Mutations in a minibinder against a histidine kinase

Target histidine kinase sequence: MDGIAIADWRIGCSGFYYKEWREVFYPSSLPQKDWFSYYCQHFNTIEINSSFYKQPSLKSFNTWYETSPADFLFTIKAPRTITHYNKFNEVEGLVIDFYEVISSGLRDKTGCVLFQTPPSFTYTEERLALLLKNLNPLFKNVVEFRHISWWNNTVMEEFKKHHLTFSGLSYPSALPDGVVLFNDPVYYRFHGKPVLYKSLYTGQEIIAFAKSIMQGPQQVFVYFNNTWGTSALTNAKQLIALTNTAR

Starting binder sequence: LKLSEEELFKHFEQAVEMFKETDNKQMKRNLKDYAFDLIEEILENSGLTETAREMIKEYREIKKQ

This is the structural model for those sequences.
């Protein structure tokens, strides 16, 4: 690899609880209750995505904290009530509660906090102000947009100024799929393209991605959400091998 | 920089087909949310009114109860 090494690569999957991974990743004799600890032996991070549907309890976060290795990091996806139902309108209490449960349970293992917005969340100055108002600067906040209107210079400058991460993505859409390099951390999600959740990325696509961000010392979070069958496992392991990330 | 309605419907049909194929509860939830996002995108592209957006928001509040 030419160029400056990235200081900290966090490469993992979106979720871990997949029956299709049995006998391919999880040994057939391994009980499902032990799948998370086994995942942690092979990956140094996870994007918890079940939180989109229901905020995990403090007990659940404590269990994940105790099960994971000391250097393991969690990204937690914000509940859909914040991002989709309310679109950040009047969510101050919900957002505060969400951050409090994360920090209380995951403590020093808190990686990023991911806010993924729907396609109908188009850019306005008011909506940008709602993000800036609600996102707690003590956390590594990541926003993934699904509408092209957010790819503009004003948004990029405000994200840089306020230390918000503009997530890159590979998604079956017309959206730009490049890495947004001004961020620290850099954040990228592979959702499967052209078939969402299902498509396997080629080795050449993974190589091209890795090369696009080996330009400087950054913290980088990459999550594979193409979790149909074993595609996410295959692609995550390929990227880990290219970056010399432990596991 | 927008997918056509025909392209969006093709993605919707794929999501429905995958929903029928999987027994994975998490994947079923993912596919339902994707299908709804595609519906929202078609509505947004067609000029969804603010009233309709508010109606959808209130329905979602009821639905999650």
């Amino acid at each position: 690899m030419d160029g400056i090494a990235i200081a900290d690569w966090r490469i993992g999957c979106s979720g871990f609880y997949y029956k299709e991974w049995r006998e391919v990743f999880y040994p057939s004799s391994l009980p499902q209750k032990d799948w998370f600890s086994y995942y942690c032996q092979h990956f140094n991070t996870i994007e918890i995505n079940s939180s989109f549907y229901k905020q995990p309890s403090l007990k659940s976060f404590n269990t994940w904290y105790e099960t994971s290795p000391a250097d393991f990091l969690f990204t937690i996806k914000a509940p859909r009530t914040i991002t989709h139902y309310n679109k950040f309108n009047e969510v101050e209490g919900l957002v505060i509660d969400f951050y409090e449960v994360i920090s209380s349970g995951l403590r020093d293992k808190t990686g990023c906090v991911l806010f993924q917005t729907p396609p109908s969340f188009t850019y306005t100055e008011e909506r940008l102000a709602l993000l800036l108002k609600n996102l707690n600067p003590l956390f590594k906040n990541v926003v993934e947009f699904r509408h092209i209107s957010w790819w503009n210079n004003t948004v990029m400058e405000e994200f840089k100024k306020h230390h918000l991460t503009f997530s890159g993505l590979s998604y079956p859409s017309a959206l730009p799929d490049g890495v947004v390099l001004f961020n620290d951390p850099v954040y990228y999600r592979f959702h499967g393209k052209p078939v969402l959740y299902k498509s396997l990325y080629t080795g050449q696509e993974i190589i091209a991605f890795a090369k696009s961000i080996m330009q400087g010392p950054q913290q980088v979070f990459v999550y594979f959400n193409n979790t149909w069958g074993t595609s996410a496992l295959t692609n995550a392991k390929q990227l880990i091998a290219l970056t010399n990330t432990a596991r | 920089l927008k997918l056509s309605e025909e392209e969006l419907f093709k993605h919707f049909e794929q999501a429905v087909e995958m929903f029928k194929e999987t027994d994975n509860k998490q994947m079923k939830r993912n596919l339902k949310d994707y299908a709804f996002d595609l519906i929202e995108e078609i509505l947004e592209n067609s000029g969804l009114t603010e009233t309709a957006r508010e109606m959808i928001k209130e329905y979602r509040e009821i639905k999650k109860q």

All structures here are computed, and each reported effect reflects how a predicted interface is rated, with nothing measured.

1. The first design makes Y34L and R60Y in the starting binder, which is the initial template. Y34, on helix 2, rests against target L196, while R60, on helix 3, has no stable target contact. Predicted affinity falls sharply, and the template stays. The binder cannot be placed reliably, so there are no new contacts to read. Losing the tyrosine is the likelier cause, since only that residue sits in the interface.

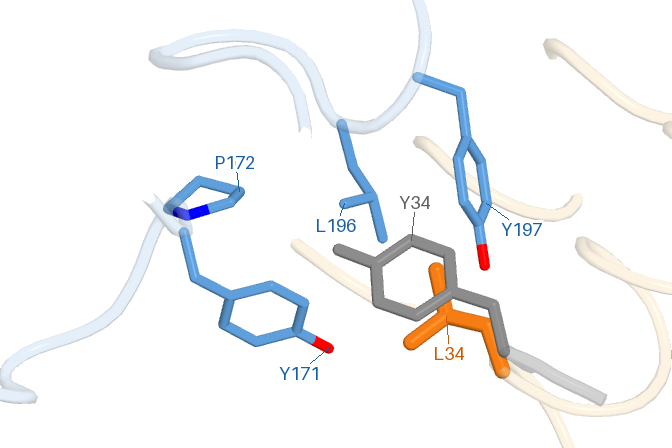
Y34L near target Y171, P172, L196 and Y197, with the old side chain gray, the new one orange and target residues blue. In every panel, a dashed line is a polar contact in that particular model; the discussion ignores those that don't recur across predictions.

2. L1F and L3G alter the binder's N-terminal loop, where L1 touches target I148 and L3 touches target S173. Predicted binding is essentially unchanged, and neither mutation is kept. Neither F1 nor G3 holds a lasting contact, which suggests that the two leucines contribute little.

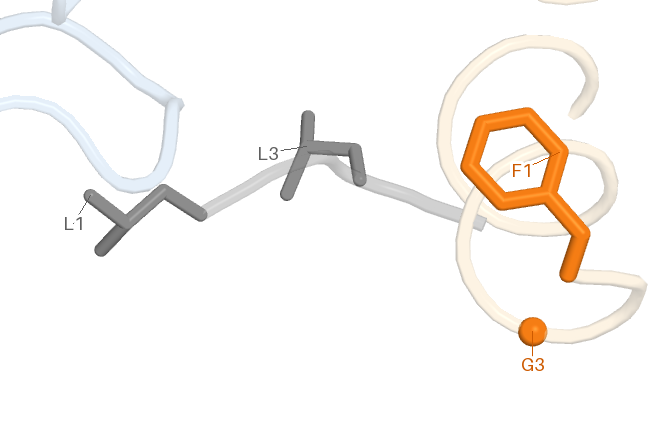
L1F and L3G, with the old binder laid onto the new pose and no target residue close enough to draw.

3. N24R changes a loop residue that hydrogen bonds to target E20. N30S shortens a helix 2 residue that hydrogen bonds to target Y53 and leans on Y197. Predicted affinity rises, and this design becomes the template. R24 forms a salt bridge with target E20, lies against Y18 and hydrogen bonds to T227, including its backbone. S30 hydrogen bonds to target Y197. Arginine's reach and positive charge seem well suited to this acidic, aromatic patch, though either mutation may contribute.

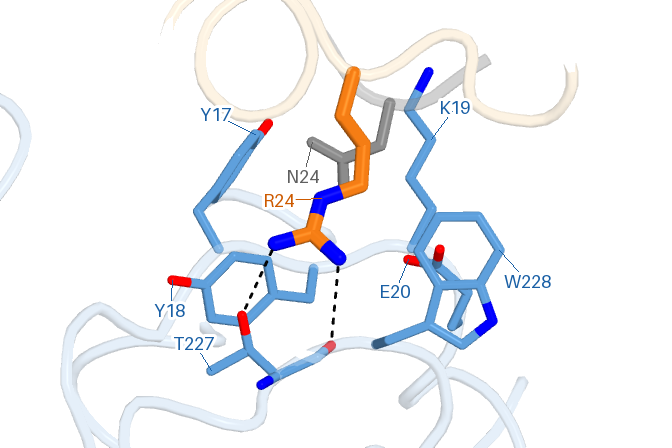
N24R among target Y18, E20, T227 and W228.

4. S30Q replaces the serine bonded to target Y197, and E44M replaces a helix 2 glutamate that has no regular partner in the template. The design is predicted to bind more tightly, and both mutations carry forward. Q30 still touches target Y197, and its backbone hydrogen bonds to target Y53. M44 settles against target P119 and S120. Binder Q26, D33 and E40 gain hydrogen bonds to target N49, Y53 and S120, respectively, so the whole helix may be better seated.

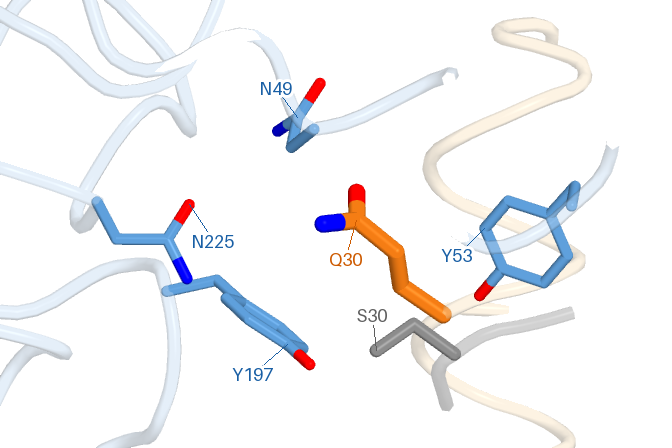
S30Q beside target N49, Y53, Y197 and N225.

5. L31M changes a helix 2 leucine lying against target Y197. R53Y removes a helix 3 arginine that touches target S120 and sits near the like charge of target K87. Predicted binding is greatly reduced, so the template is retained. No dependable pose emerges, and contacts cannot explain the loss. Flexible methionine may fit the tyrosine ring less well than leucine, but the helix 3 mutation could also be responsible.

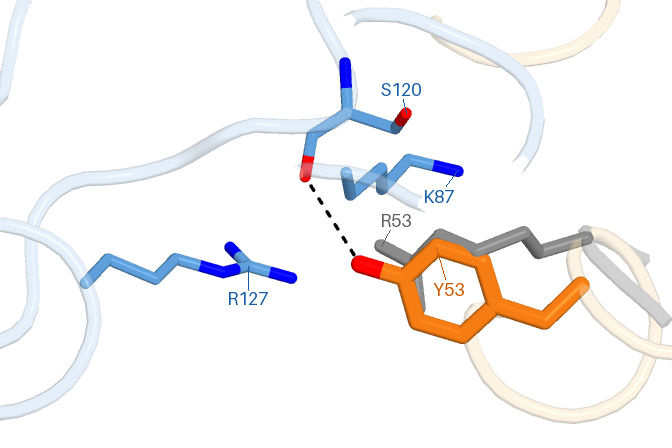
Binder R53Y near target K87, S120 and R127.

6. This design combines L3M, E6A and R29L. L3 touches target S173, E6 on helix 1 has no consistent contact, and R29 on helix 2 rests on target Y53 close to target R80. Predicted binding is improved, and all three enter the template. M3 and L29 keep the same packing partners, A6 stays free, and binder K64 loses contact with target Y85. A plausible reason is that leucine covers the tyrosine without putting a positive charge beside target R80, although that mutation is not tested alone.

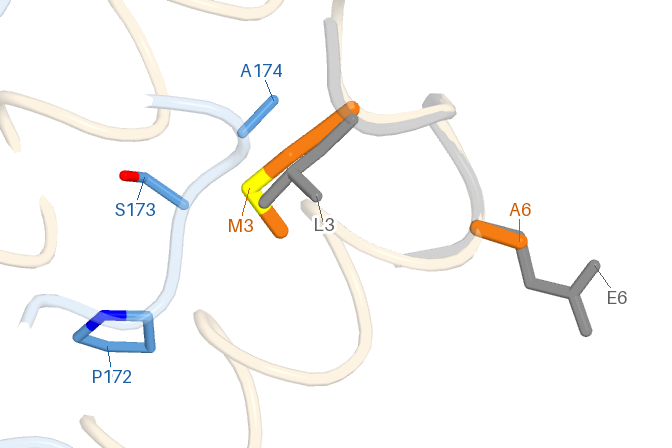
L3M and E6A, with target P172, S173 and A174.

7. D37L and E40H replace two acids on helix 2: D37 touches target P119, and E40 hydrogen bonds to target S120. Predicted affinity falls, and the mutations are dropped. L37 still meets the proline, but H40 finds no steady partner. Further along the helix, binder Q30 and D33 lose their hydrogen bonds to target Y53. The pair may shift the helix enough to disturb contacts a turn or two away.

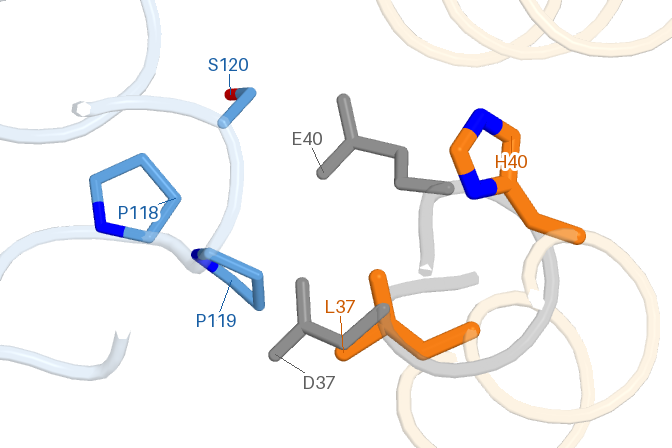
D37L and E40H facing target P118, P119 and S120.

8. D33T and Y34F change neighbours on helix 2. D33 touches and hydrogen bonds to target Y53, while Y34 lies against target Y171 and L196. The design is predicted to bind far more weakly and is set aside. T33 touches target F52 in place of Y53, whereas F34 keeps both of the tyrosine's partners. Binder R53 also approaches the like charge of target K87. The lost aspartate hydrogen bond is the most visible explanation, but the missing hydroxyl at position 34 may matter too.

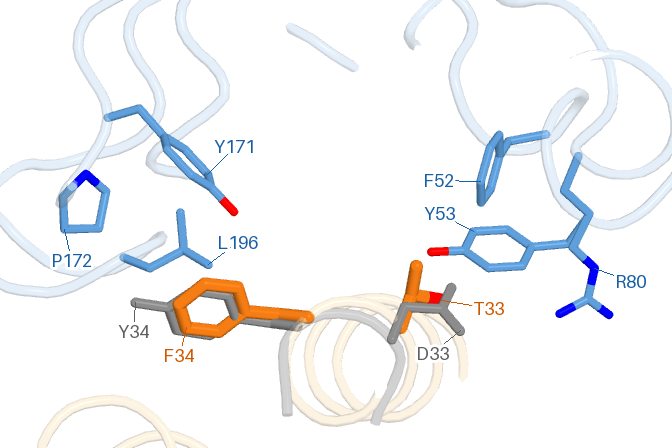
D33T and Y34F, with target F52, Y53, R80, Y171 and L196.

9. H11Y enlarges a helix 1 residue that only grazes target P172 and P194, and Y34L removes the ring lying against target Y171 and L196. There is a large fall in predicted affinity, and the template stands. Y11 touches target P172 and hydrogen bonds to its backbone, while L34 keeps target L196 but loses Y171. New salt bridges, from binder D33 to target R80 and binder E40 to target K87, do not compensate. With design 1, this suggests that leucine suits position 34 poorly.

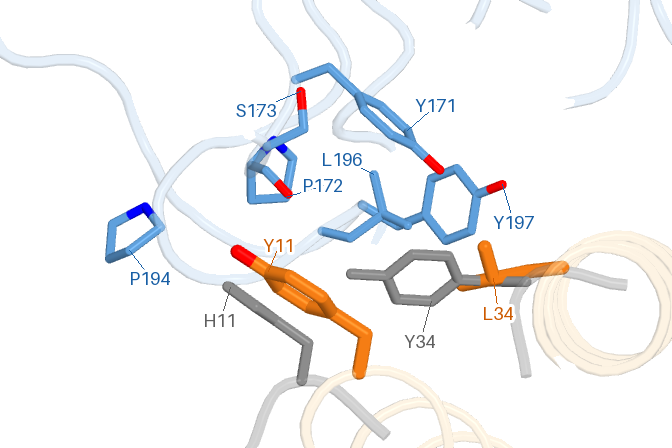
H11Y and Y34L around target Y171, P172, P194 and L196.

10. K2T, Y34E and E41L come together. K2 in the N-terminal loop brushes target A174, Y34 contacts target Y171 and L196, and E41 on helix 2 has no persistent contact. Predicted affinity rises, making this the template. E34 keeps both partners and adds a hydrogen bond to target Y171, L41 rests on target P119, and T2 remains marginal. Position 34 may favor a polar tip, which tyrosine and glutamate have and leucine and phenylalanine lack. The nonpolar contact between L41 and the proline could equally account for the gain.

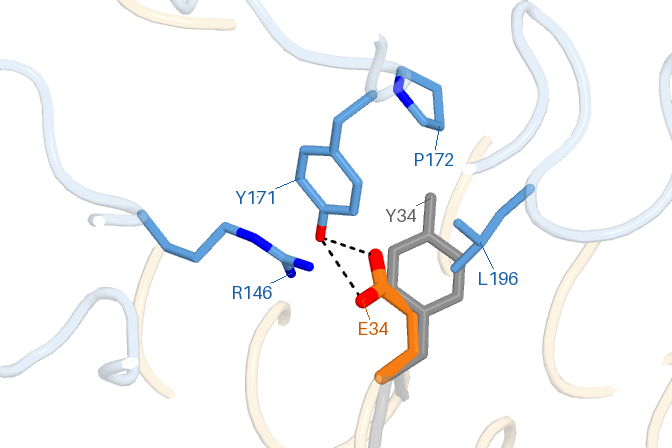
Y34E beside target R146, Y171, P172 and L196.

11. L29Q, D37E and E40Y run along helix 2, where L29 covers target Y53, D37 meets target P119 and E40 hydrogen bonds to target S120. Predicted binding stays about level, and the template is kept. Q29 and E37 retain the old partners. Y40 lies across target P119 and S120 while binder M44 loses both, so one contact may simply replace another. The backbone bond from binder Q30 to target Y53 also goes, without an evident net cost.

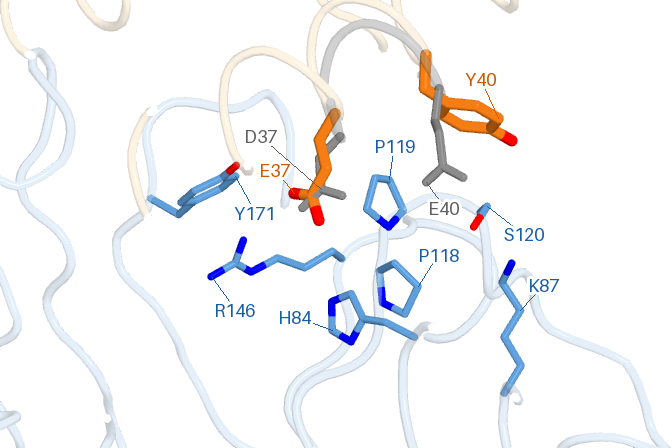
D37E and E40Y near target K87, P118, P119 and S120.

12. L31V, D33I and D37F change the helix 2 residues that contact target Y197, Y53 and P119, respectively. Predicted binding is strongly reduced, and none is carried forward. V31 still touches target Y197, I33 moves to target R80, and F37 spreads over target H84, Y85, P118 and P119. The hydrogen bonds from binder positions 30 and 33 to target Y53 disappear. Added hydrophobic surface seems a poor substitute for these polar contacts, although the smaller valine may share the blame.

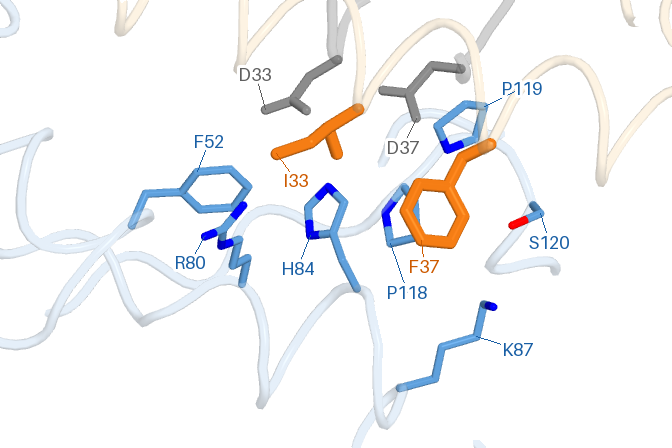
D33I and D37F among target F52, R80, H84, P118 and P119.

13. M27Y, L29Y and Q30S alter the start of helix 2. M27 lies against target Y197 and W228, L29 against target Y53, and Q30 against both those tyrosines. The design is predicted to bind more weakly, leaving the template in place. Y29 keeps its partner, and S30 hydrogen bonds to target Y197. Y27 reaches target Y18 and hydrogen bonds to T227 and the W228 backbone, while binder R24 loses its hold on target Y18 and the T227 backbone. The new ring may crowd out the arginine, and Q30S also undoes part of design 4.

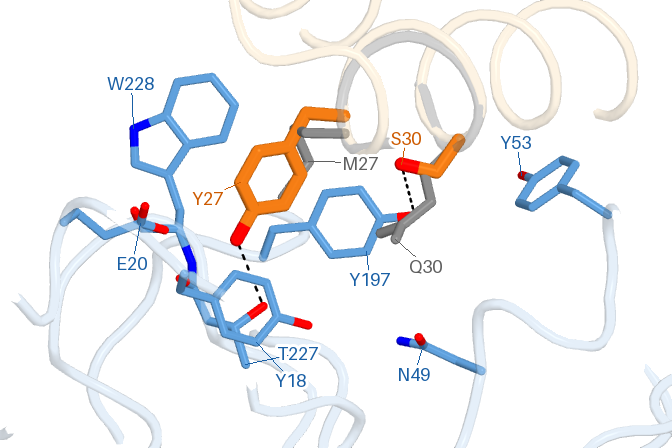
M27Y and Q30S, with target Y18, Y53, Y197, T227 and W228.

14. M27R puts a charge where methionine meets target Y197 and W228, and D33M removes the acid bonded to target Y53. Predicted affinity falls steeply, and the design is discarded. R27 leaves target Y197 and takes over the Y18 contact and E20 salt bridge from binder R24. M33 touches target F52, R80 and H84 instead of Y53. The second arginine probably just competes with the first, while two useful contacts are given up.

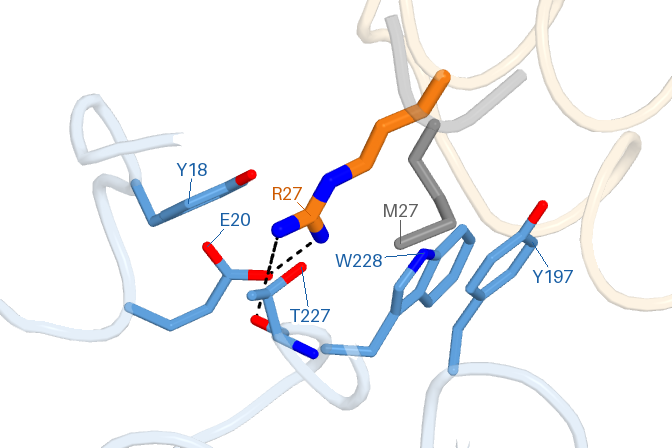
M27R among target Y18, E20, Y197, T227 and W228.

15. H11N and L41M change residues that touch target P172 and P119, respectively. Predicted affinity holds about steady, and the template remains. N11 hydrogen bonds to the backbone of target P172, M41 stays on target P119, and binder Q14 picks up target V195. Each mutation appears to exchange one modest contact for a comparable one.

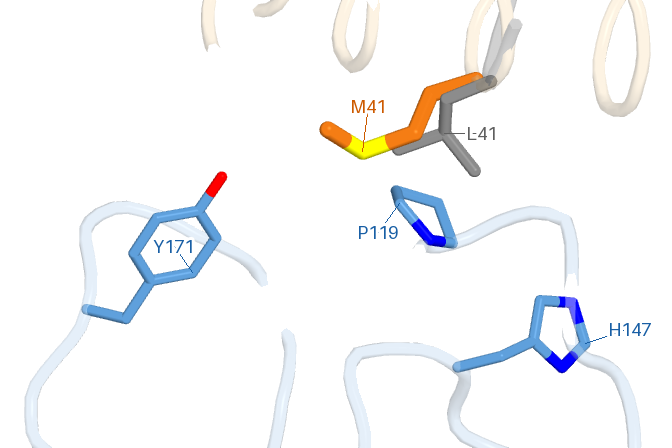
L41M near target P119, H147 and Y171.

16. D37N and E40A neutralize the aspartate beside target P119 and the glutamate bonded to target S120. There is no appreciable change in predicted binding, and neither is adopted. N37 keeps the proline contact, while A40 has no stable partner. Both charges and the bond to target S120 therefore seem dispensable. That points to leucine at 37 or histidine at 40, more than the loss of the acids, as the trouble in design 7.

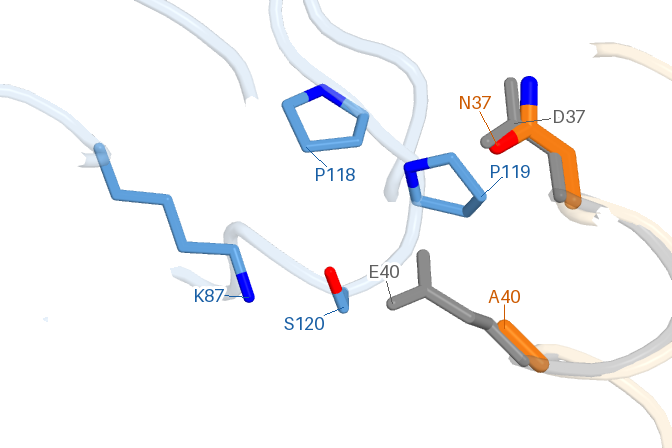
D37N and E40A facing target K87, P118, P119 and S120.

17. L1A, Q30G and L31V each shrink a side chain. L1 skims target I148 and A174, Q30 contacts target Y53 and Y197, and L31 also rests on Y197. The design is predicted to bind much more weakly and is not kept. Its position on the target is too uncertain to assign contacts. Glycine may destabilize helix 2, and trimming two neighbours probably leaves target Y197 poorly covered.

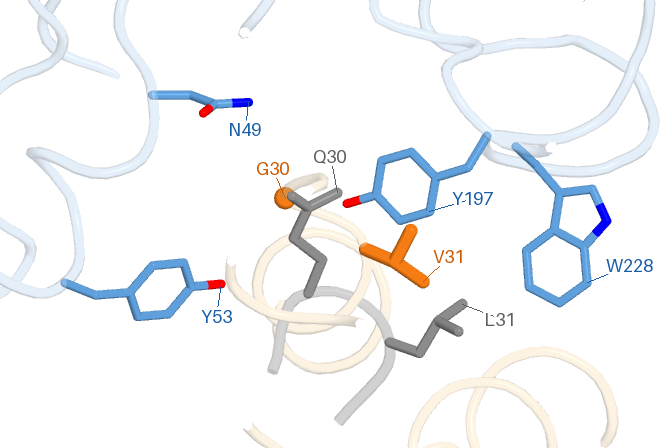
Q30G and L31V laid onto the template's pose, with target N49, Y53, Y197 and W228.

18. L1E, M27L and L29I replace the terminal leucine near target I148 and A174, the methionine on target Y197 and W228, and the leucine on target Y53. Predicted binding is reduced, and the template is unchanged. All three new residues keep the old partners, and binder D33 gains a salt bridge with target R80. However, Q26 slips off target S50, and Q30 and D33 each lose part of their hold on target Y53. The altered branching may nudge the helix, though the contacts do not show which mutation matters.

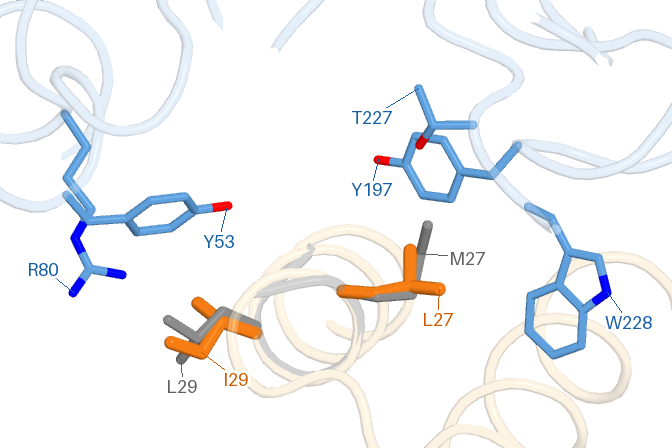
M27L and L29I beside target Y53, R80, Y197, T227 and W228.

Design 10 is the best overall, with a confidently modelled interface and predicted binding far better than the start. It carries K2T, L3M, E6A, N24R, R29L, N30Q, Y34E, E41L and E44M.

Final binder sequence: LTMSEAELFKHFEQAVEMFKETDRKQMKLQLKDEAFDLIELILMNSGLTETAREMIKEYREIKKQ

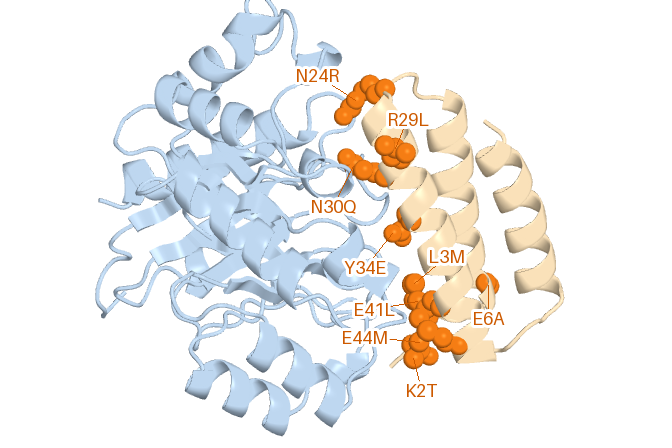
The whole final complex, with the target pale blue, the binder pale orange and side chains that differ from the start as orange spheres.

The predictions favor a binder that lays helix 2 across target Y53, Y197 and P119, with M18, E21 and T22 against target W228. They favor arginine at binder position 24, reaching target E20, Y18 and T227, then methionine at 27, glutamine at 30 and leucine at 31 around target Y197. Beside target Y53, they favor an uncharged residue such as leucine at 29 and a hydrogen-bonding aspartate at 33. Position 34 does best with a polar tip near target Y171, position 37 accepts aspartate, glutamate or asparagine, and nonpolar side chains at 41 and 44 suit target P119. The N-terminal loop and position 40 appear more forgiving.

The predictions disfavor replacing binder M27, L31 or D33, and placing leucine or phenylalanine at 34 or 37. Every design with such a mutation loses predicted affinity, though each carries other mutations too, so these preferences are inferences. Extra contacts bring no predicted gain when they displace R24 or cost D33 its hydrogen bond to target Y53.